Side-chain changes in a minibinder against an HNH endonuclease motif protein

The target was an HNH endonuclease signature motif containing protein from Chromobacteriaceae, possibly a single domain of it.

Target sequence: MYKKYLEVAWMNVTEFVPLDLNSLSENIQITSTLEEWPAADDAKPRTPHFVNYKTYSQVERRGDGGFVVRITYKHDNNLHIQYEDALWGVSTIVIPQGAHSGEASWKGVDTEKYDGTVQWTWRDKEEEKRTRSSKTVVDRNQLRFRHALLSLDKCCGITGETTERALEAAHIVPVAEDGMEWLENGILLRADLHRLYDKHLFTIQPDGKVKLQGELSDAYIELLKDKRLPTSVLIRVKAALEVANSLAQV

Starting binder sequence: MKKKIKRKILKFRFFLYVLVGIPPSDFGPRRKRRRKFRQFKRRIRRFIKKISKEEKRELKKELIKRLKRLMDEHGINDDTFKEILKFLKKI

Structure prediction before any mutation:
Amino acid sequence: MYKKYLEVAWMNVTEFVPLDLNSLSENIQITSTLEEWPAADDAKPRTPHFVNYKTYSQVERRGDGGFVVRITYKHDNNLHIQYEDALWGVSTIVIPQGAHSGEASWKGVDTEKYDGTVQWTWRDKEEEKRTRSSKTVVDRNQLRFRHALLSLDKCCGITGETTERALEAAHIVPVAEDGMEWLENGILLRADLHRLYDKHLFTIQPDGKVKLQGELSDAYIELLKDKRLPTSVLIRVKAALEVANSLAQV
Amino acid sequence: MKKKIKRKILKFRFFLYVLVGIPPSDFGPRRKRRRKFRQFKRRIRRFIKKISKEEKRELKKELIKRLKRLMDEHGINDDTFKEILKFLKKI
């Protein structure tokens, strides 16, 4: 089953917060992405369009069975982002039991310009029309792709690695070959193995078996020998594997 | 048949496989299949503008043949098949 997102309609930007209420705990790290951030005084189109925060959150249960989620955006947790290219502060999302929409508020550290209360709405991956640029739509699809694969497979398809920060969403048919960001074209790979795959140093056969192709260190040969995708992954991606292997022969 | 057309036929065959719902990897509502179908249509329309009429006819023939095989092999005969077939016949 595919996870939902909260769409938070801040004054000049839309934020998509990937939450799964069935697996929430009080102290979770939530990665969120801001769309068109910062947007308010755009005289410089070089401002980052998407800011990928690594956040710290706290979750409190409400008396009605819902949640209050507080997400802290600190530069100390996001050294990859220039301090002036992002907003820092706390968002508070109030989620009443069973609610489809509710209130979210922002309290900034450096400025009050964006402080206030707005509406959030549950969104799923359904065909909901959005008033956004086509670049924004592409970036949202990339995020959904990664989040869906993490939720679905939970680990590297080859090694079983579960450390989320070590995993990447890999395209079976590459983007350069018109590979789509569809679950049917995606697997989770350890980041180093994703790099090797994209360089064609190994392939994954249509039956799910790993086949070594290039010059690899003894450590990688040992790691990859006799490996295959789990059956649940294979049934999802078999057609993409067939296409990827066929493209190599044409 | 040129290498470019062969490669594109392979890529469009992948789209057909997904659109008919054979791999059960995305259990979302029917709207997700419609979104993928719009993406498929957009990509075909862009590609056929770049090829000759003869190449377009070959592409159309191969994709219709593949679609019919998929539906036969998997026993699928629903509105999605009919919509895809209707679209392919009109290009």

Nothing was measured in a lab: the structures and the verdict on each change all came from computer prediction.

1. The first candidate was R7Y+D26E. In binder helix 1, Arg7 formed a salt bridge with target Glu177, hydrogen-bonded to the Leu247 backbone and lay against Leu247 and Val250; loop residue Asp26 had no regular partner. Predicted binding was reduced, and the binder could not be placed reliably. Tyrosine may have been a poor substitute for a flexible, positive side chain, though neither change was isolated.

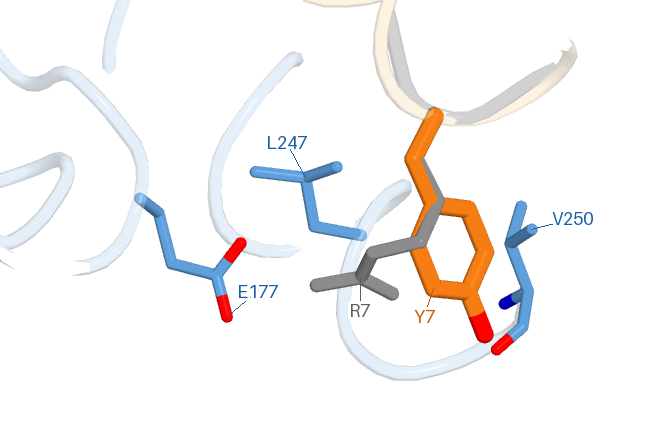
R7Y beside target Glu177, Leu247 and Val250, with the old side chain gray, the new one orange and target residues blue. Throughout, dashed lines are the polar contacts of just the one model drawn; the text follows the consensus of the predictions, so the two can differ.

2. Y17E+D26S replaced binder Tyr17, which rested on target Ala239, and again changed the unengaged Asp26. Predicted binding was essentially unchanged, so the start remained the working design. In a shifted pose, Glu17 still met target Ala239 and Ser26 grazed target Lys113, suggesting that the aromatic ring was dispensable.

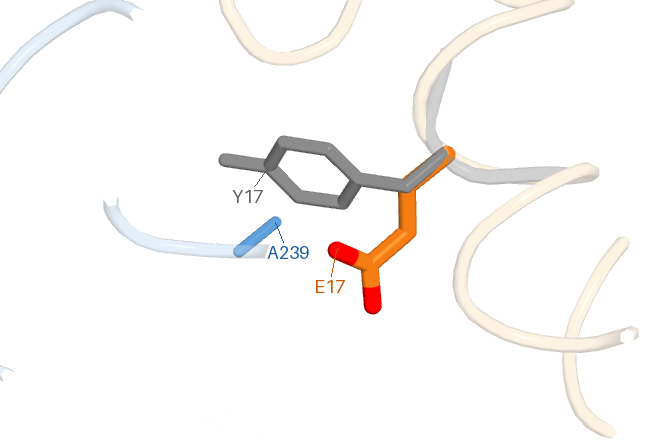
Y17E next to target Ala239.

3. F14Y added a hydroxyl to binder Phe14, which sat among target Trp182, Glu184, Asn185, Ala239, Ala240 and Val243. The change was predicted to impair binding. No dependable pose emerged, but this partly nonpolar pocket probably lacked the room or a hydrogen-bond partner for the hydroxyl.

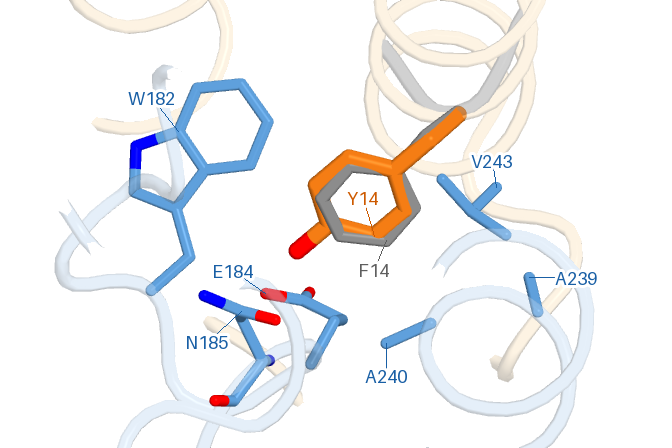
F14Y among target Trp182, Glu184, Asn185, Ala239, Ala240 and Val243.

4. L10M+F14L+R43Q altered the same pocket residue, along with Leu10, which touched target Ser246 and Leu247, and helix 2's Arg43, which paired with target Asp178 and leaned on Met180. The candidate ranked worse. Its placement was uncertain, and with several interface residues changed together, none could be blamed individually.

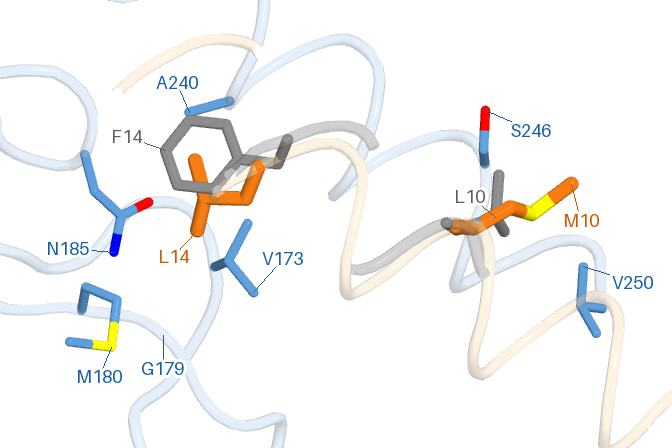
F14L and L10M, with target residues including Met180, Ala240 and Ser246.

5. In K11R+P29V+R38K, only Lys11 had been engaged, forming salt bridges with target Glu177 and Asp178, bonding to the Glu177 backbone and touching Leu247. The candidate ranked about level and was not kept. As the binder shifted, Arg11 retained its links to target Glu177 but lost the Asp178 salt bridge, and Lys38 reached target Ala39. Arginine apparently offered no clear advantage here.

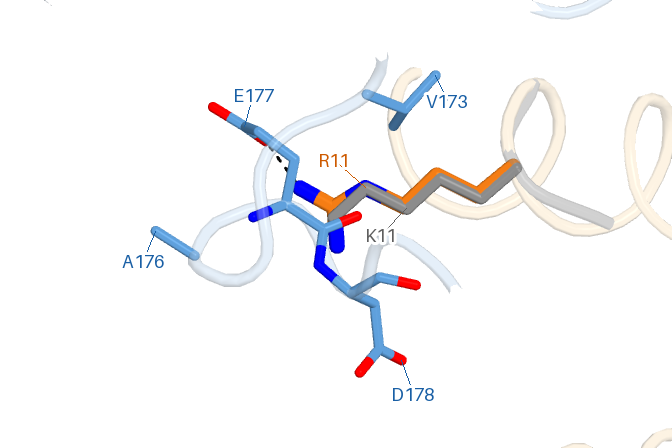
K11R near target Val173, Glu177 and Asp178.

6. V18R put a long, charged side chain in place of binder Val18, which nestled against target Trp182 and Glu184. Predicted binding was reduced, with no trustworthy pose. Despite the nearby glutamate, this spot likely needed something compact and nonpolar against the tryptophan.

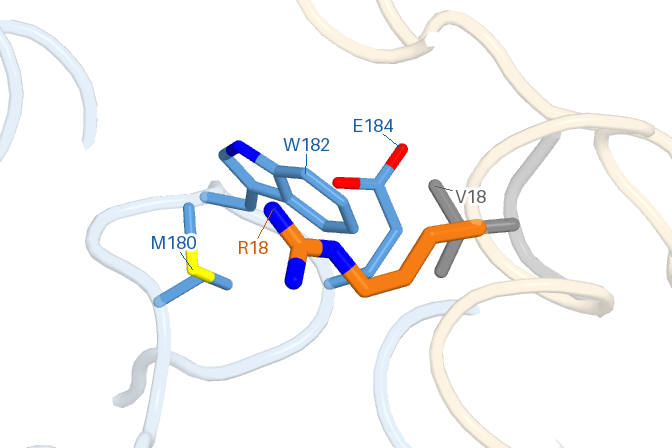
V18R beside target Met180, Trp182 and Glu184.

7. R34K+Q39F changed helix 2, where Arg34 made no lasting contact and Gln39 touched target Met180 and hydrogen-bonded to Trp182. Predicted binding stayed about the same, and the changes were dropped. The pose moved and Phe39 only brushed target Trp182, so the new ring seemed to gain little packing.

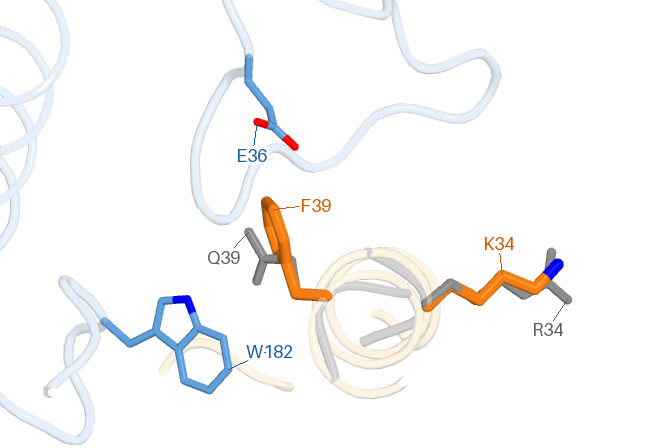
Q39F and R34K with target Glu36 and Trp182.

8. R7K shortened the binder arginine that engaged target Glu177, Leu247 and Val250. It left predicted binding roughly unchanged, and Arg7 stayed. Lys7 still lay along target Leu247 and Val250 but lacked the salt bridge and backbone hydrogen bond, suggesting that these were not essential in this design.

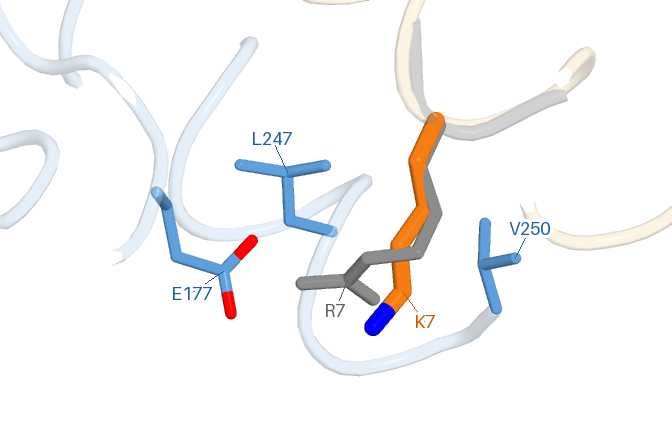
R7K alongside target Glu177, Leu247 and Val250.

9. V18R+R35I changed binder Val18, the neighbor of target Trp182 and Glu184, together with Arg35, which had no stable partner. This candidate ranked worse and could not be positioned with confidence. Since V18R had done the same alone, it was the likely cause.

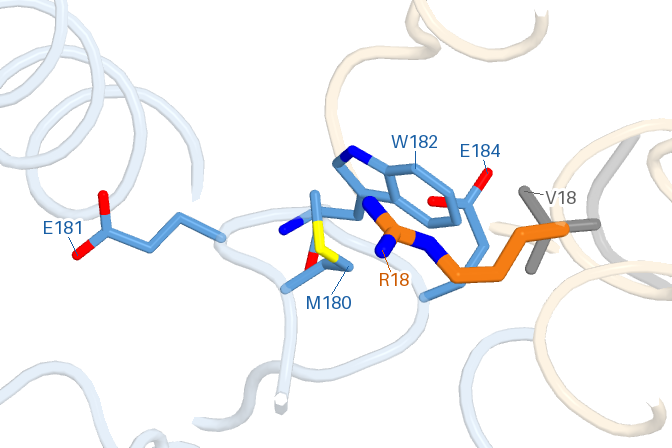
V18R with target Met180, Glu181, Trp182 and Glu184.

10. Q39E turned the binder amide contacting target Met180 and Trp182 into a similarly sized acid. It was predicted to improve binding and entered the working design. In the adjusted pose, Glu39 stayed on target Met180 without the Trp182 hydrogen bond, while binder Lys11 settled against target Asp178. These contacts did not clearly explain the gain.

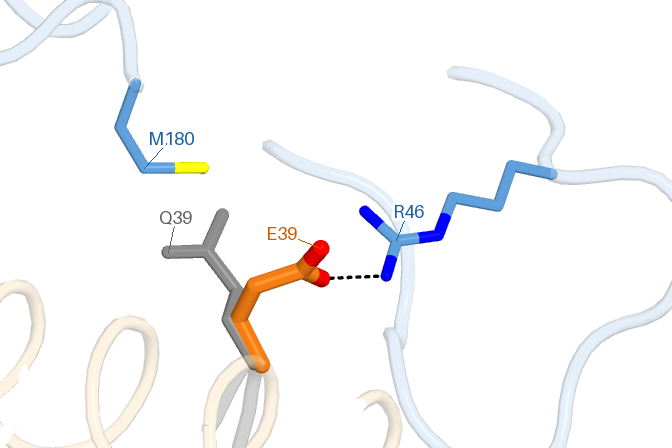
Q39E with target Arg46 and Met180.

11. K3Q+F14L+F27V changed Lys3, which touched target Val250, the pocket residue Phe14, and loop residue Phe27, now resting on target Glu184 and Arg236. Predicted binding was reduced. Gln3 gained a hydrogen bond to the target Val250 backbone, but Leu14 shifted toward target Met180 and away from Val243, Val27 disengaged, and binder Arg43 lost its salt bridge. Loosening across several sites may have outweighed the new bond.

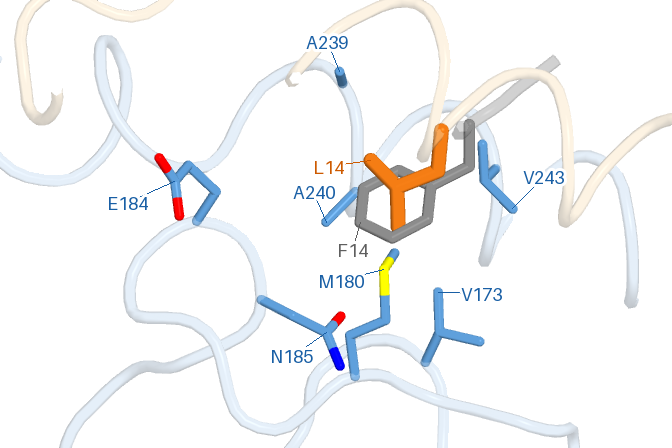
F14L amid target residues including Met180, Ala239, Ala240 and Val243.

12. F14L+P29N+R31K combined the pocket change with replacements of Pro29, which skimmed target Asn12 and Tyr114, and Arg31, which paired with target Glu36 and touched Asp85. It ranked far worse, giving no reliable pose. Losing proline's rigidity or arginine's reach might have contributed, but the effects could not be separated.

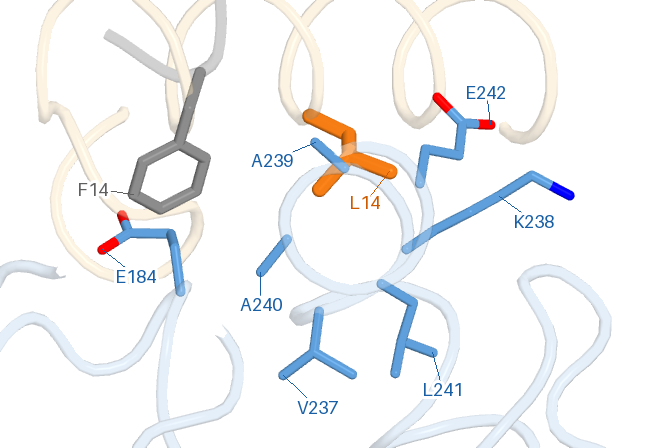
F14L near target residues including Glu184, Ala239 and Ala240.

13. K11V+Y17E+K36Y replaced Lys11, salt-bridged to target Glu177 and Asp178; Tyr17, on target Ala239; and Lys36, which lay on target Trp182 and paired with Glu184. Predicted binding was improved, and all three were carried forward. The binder repositioned, with Val11 against target Val173 and Leu247 and Glu17 out of steady contact. Tyr36 met target Trp182 and hydrogen-bonded to Glu184 and the Leu183 backbone. Nonpolar packing and hydrogen bonds plausibly suited these patches better than exposed salt bridges, though no single change could be credited.

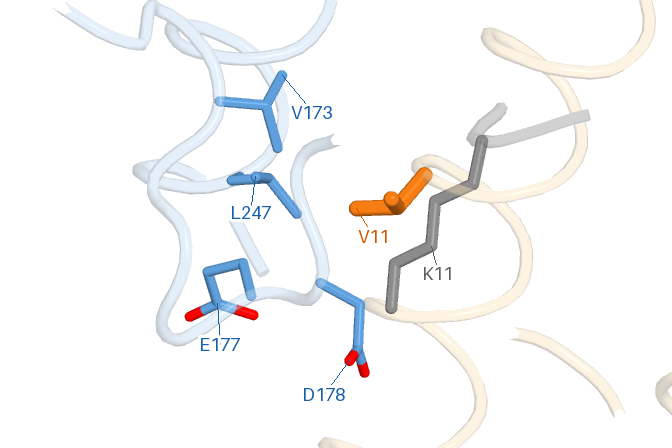
K11V among target Val173, Glu177, Asp178 and Leu247.

14. R7K+K8N changed Arg7, which paired with target Glu177 and now bonded to the Leu247 and Val250 backbones, and Lys8, which bridged target Glu177 and Asp178. The pair was predicted to impair binding. Lys7 kept the salt bridge but not the backbone bonds, and Asn8 hardly reached target Asp178. Because R7K had been neutral, albeit in an earlier design, the lost charge at position 8 was the likelier cause.

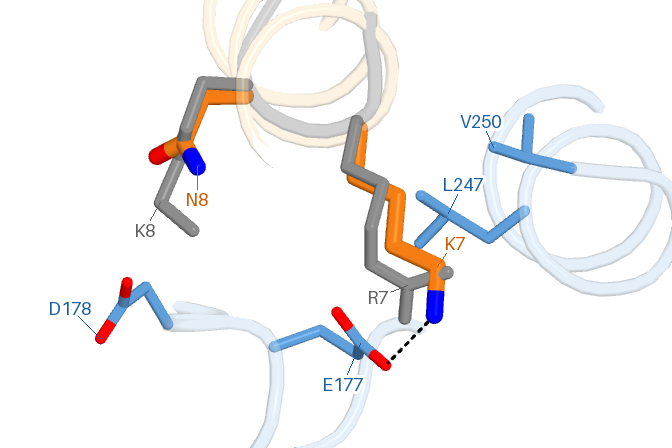
R7K and K8N beside target Glu177, Asp178, Leu247 and Val250.

15. F15N put a small amide in place of binder Phe15, whose ring touched target Gly179, Met180, Trp182 and Asn185. The candidate ranked better and became the working design. Asn15 contacted only target Trp182, but binder Leu19 now reached that tryptophan too, Pro24 met target Ile235, and Ser25 hydrogen-bonded to target Glu184. Removing bulk may have let the end of helix 1 and the following loop sit closer.

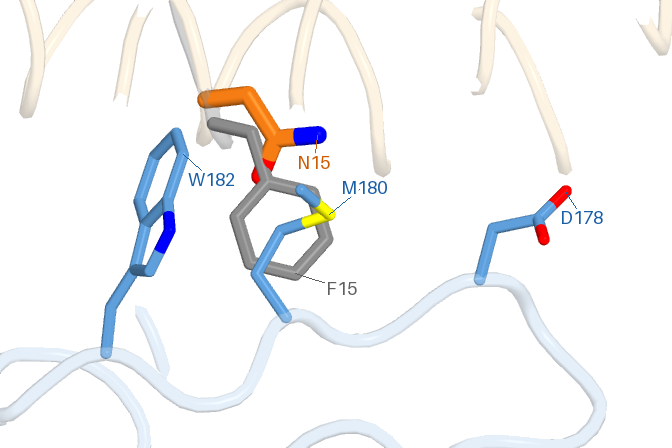
F15N near target Asp178, Met180 and Trp182.

16. F14L+I44V changed Phe14, then against target Glu184, Asn185, Ala239, Ala240 and Val243, and helix 2's Ile44, which had no consistent target contact. Predicted binding was improved, and both were kept. Leu14 held only the nonpolar side of the pocket, target Ala239, Ala240 and Val243, while binder Pro29 settled on target Tyr114. Earlier F14L candidates had all ranked worse, so the result probably depended on the accompanying changes or the remodeled interface.

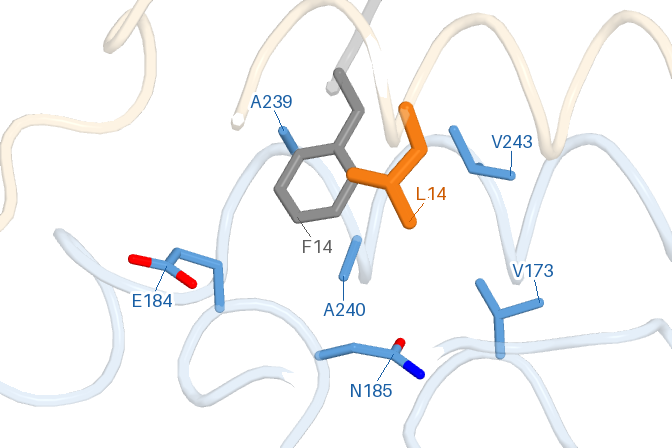
F14L with target residues including Ala239, Ala240 and Val243.

That last candidate was the best overall and ranked far better than the start, with a confidently predicted interface. It carried K11V+F14L+F15N+Y17E+K36Y+Q39E+I44V.

Final binder sequence: MKKKIKRKILVFRLNLEVLVGIPPSDFGPRRKRRRYFREFKRRVRRFIKKISKEEKRELKKELIKRLKRLMDEHGINDDTFKEILKFLKKI

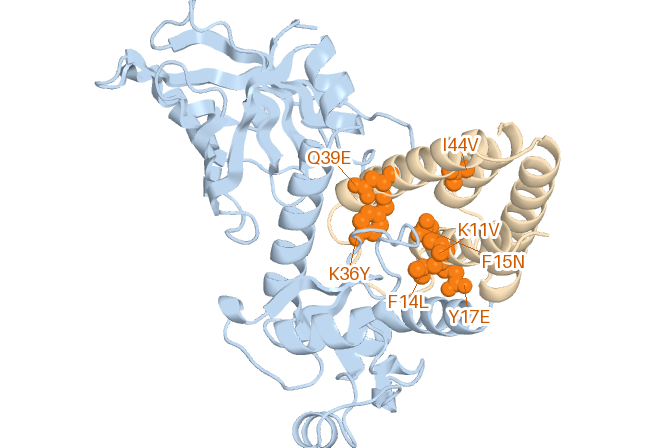
The whole final complex, with the target pale blue, the binder pale orange and side chains that differ from the start as orange spheres.

Against this target, the predictions favored a nonpolar stripe on binder helix 1: Leu10 and Val11 by target Leu247, Leu14 on target Ala239, Ala240 and Val243, and a compact Val18 on target Trp182. Around that tryptophan they preferred asparagine to phenylalanine at binder position 15 and glutamate at 39, which hydrogen-bonded to it in the final model. Binder Tyr36 supplied both a ring and hydrogen bonds there, although it, Val11 and Leu14 were favored only within combined changes.

The predictions also favored keeping positive side chains at binder positions 7, 8 and 43, facing target Glu177 and Asp178. The clearest things to avoid were tyrosine at binder position 14 and arginine at 18. Tyrosine at 7, asparagine at 8 and the replacements of Phe27 and Arg31 also appeared in lower-ranked candidates, but always alongside other changes.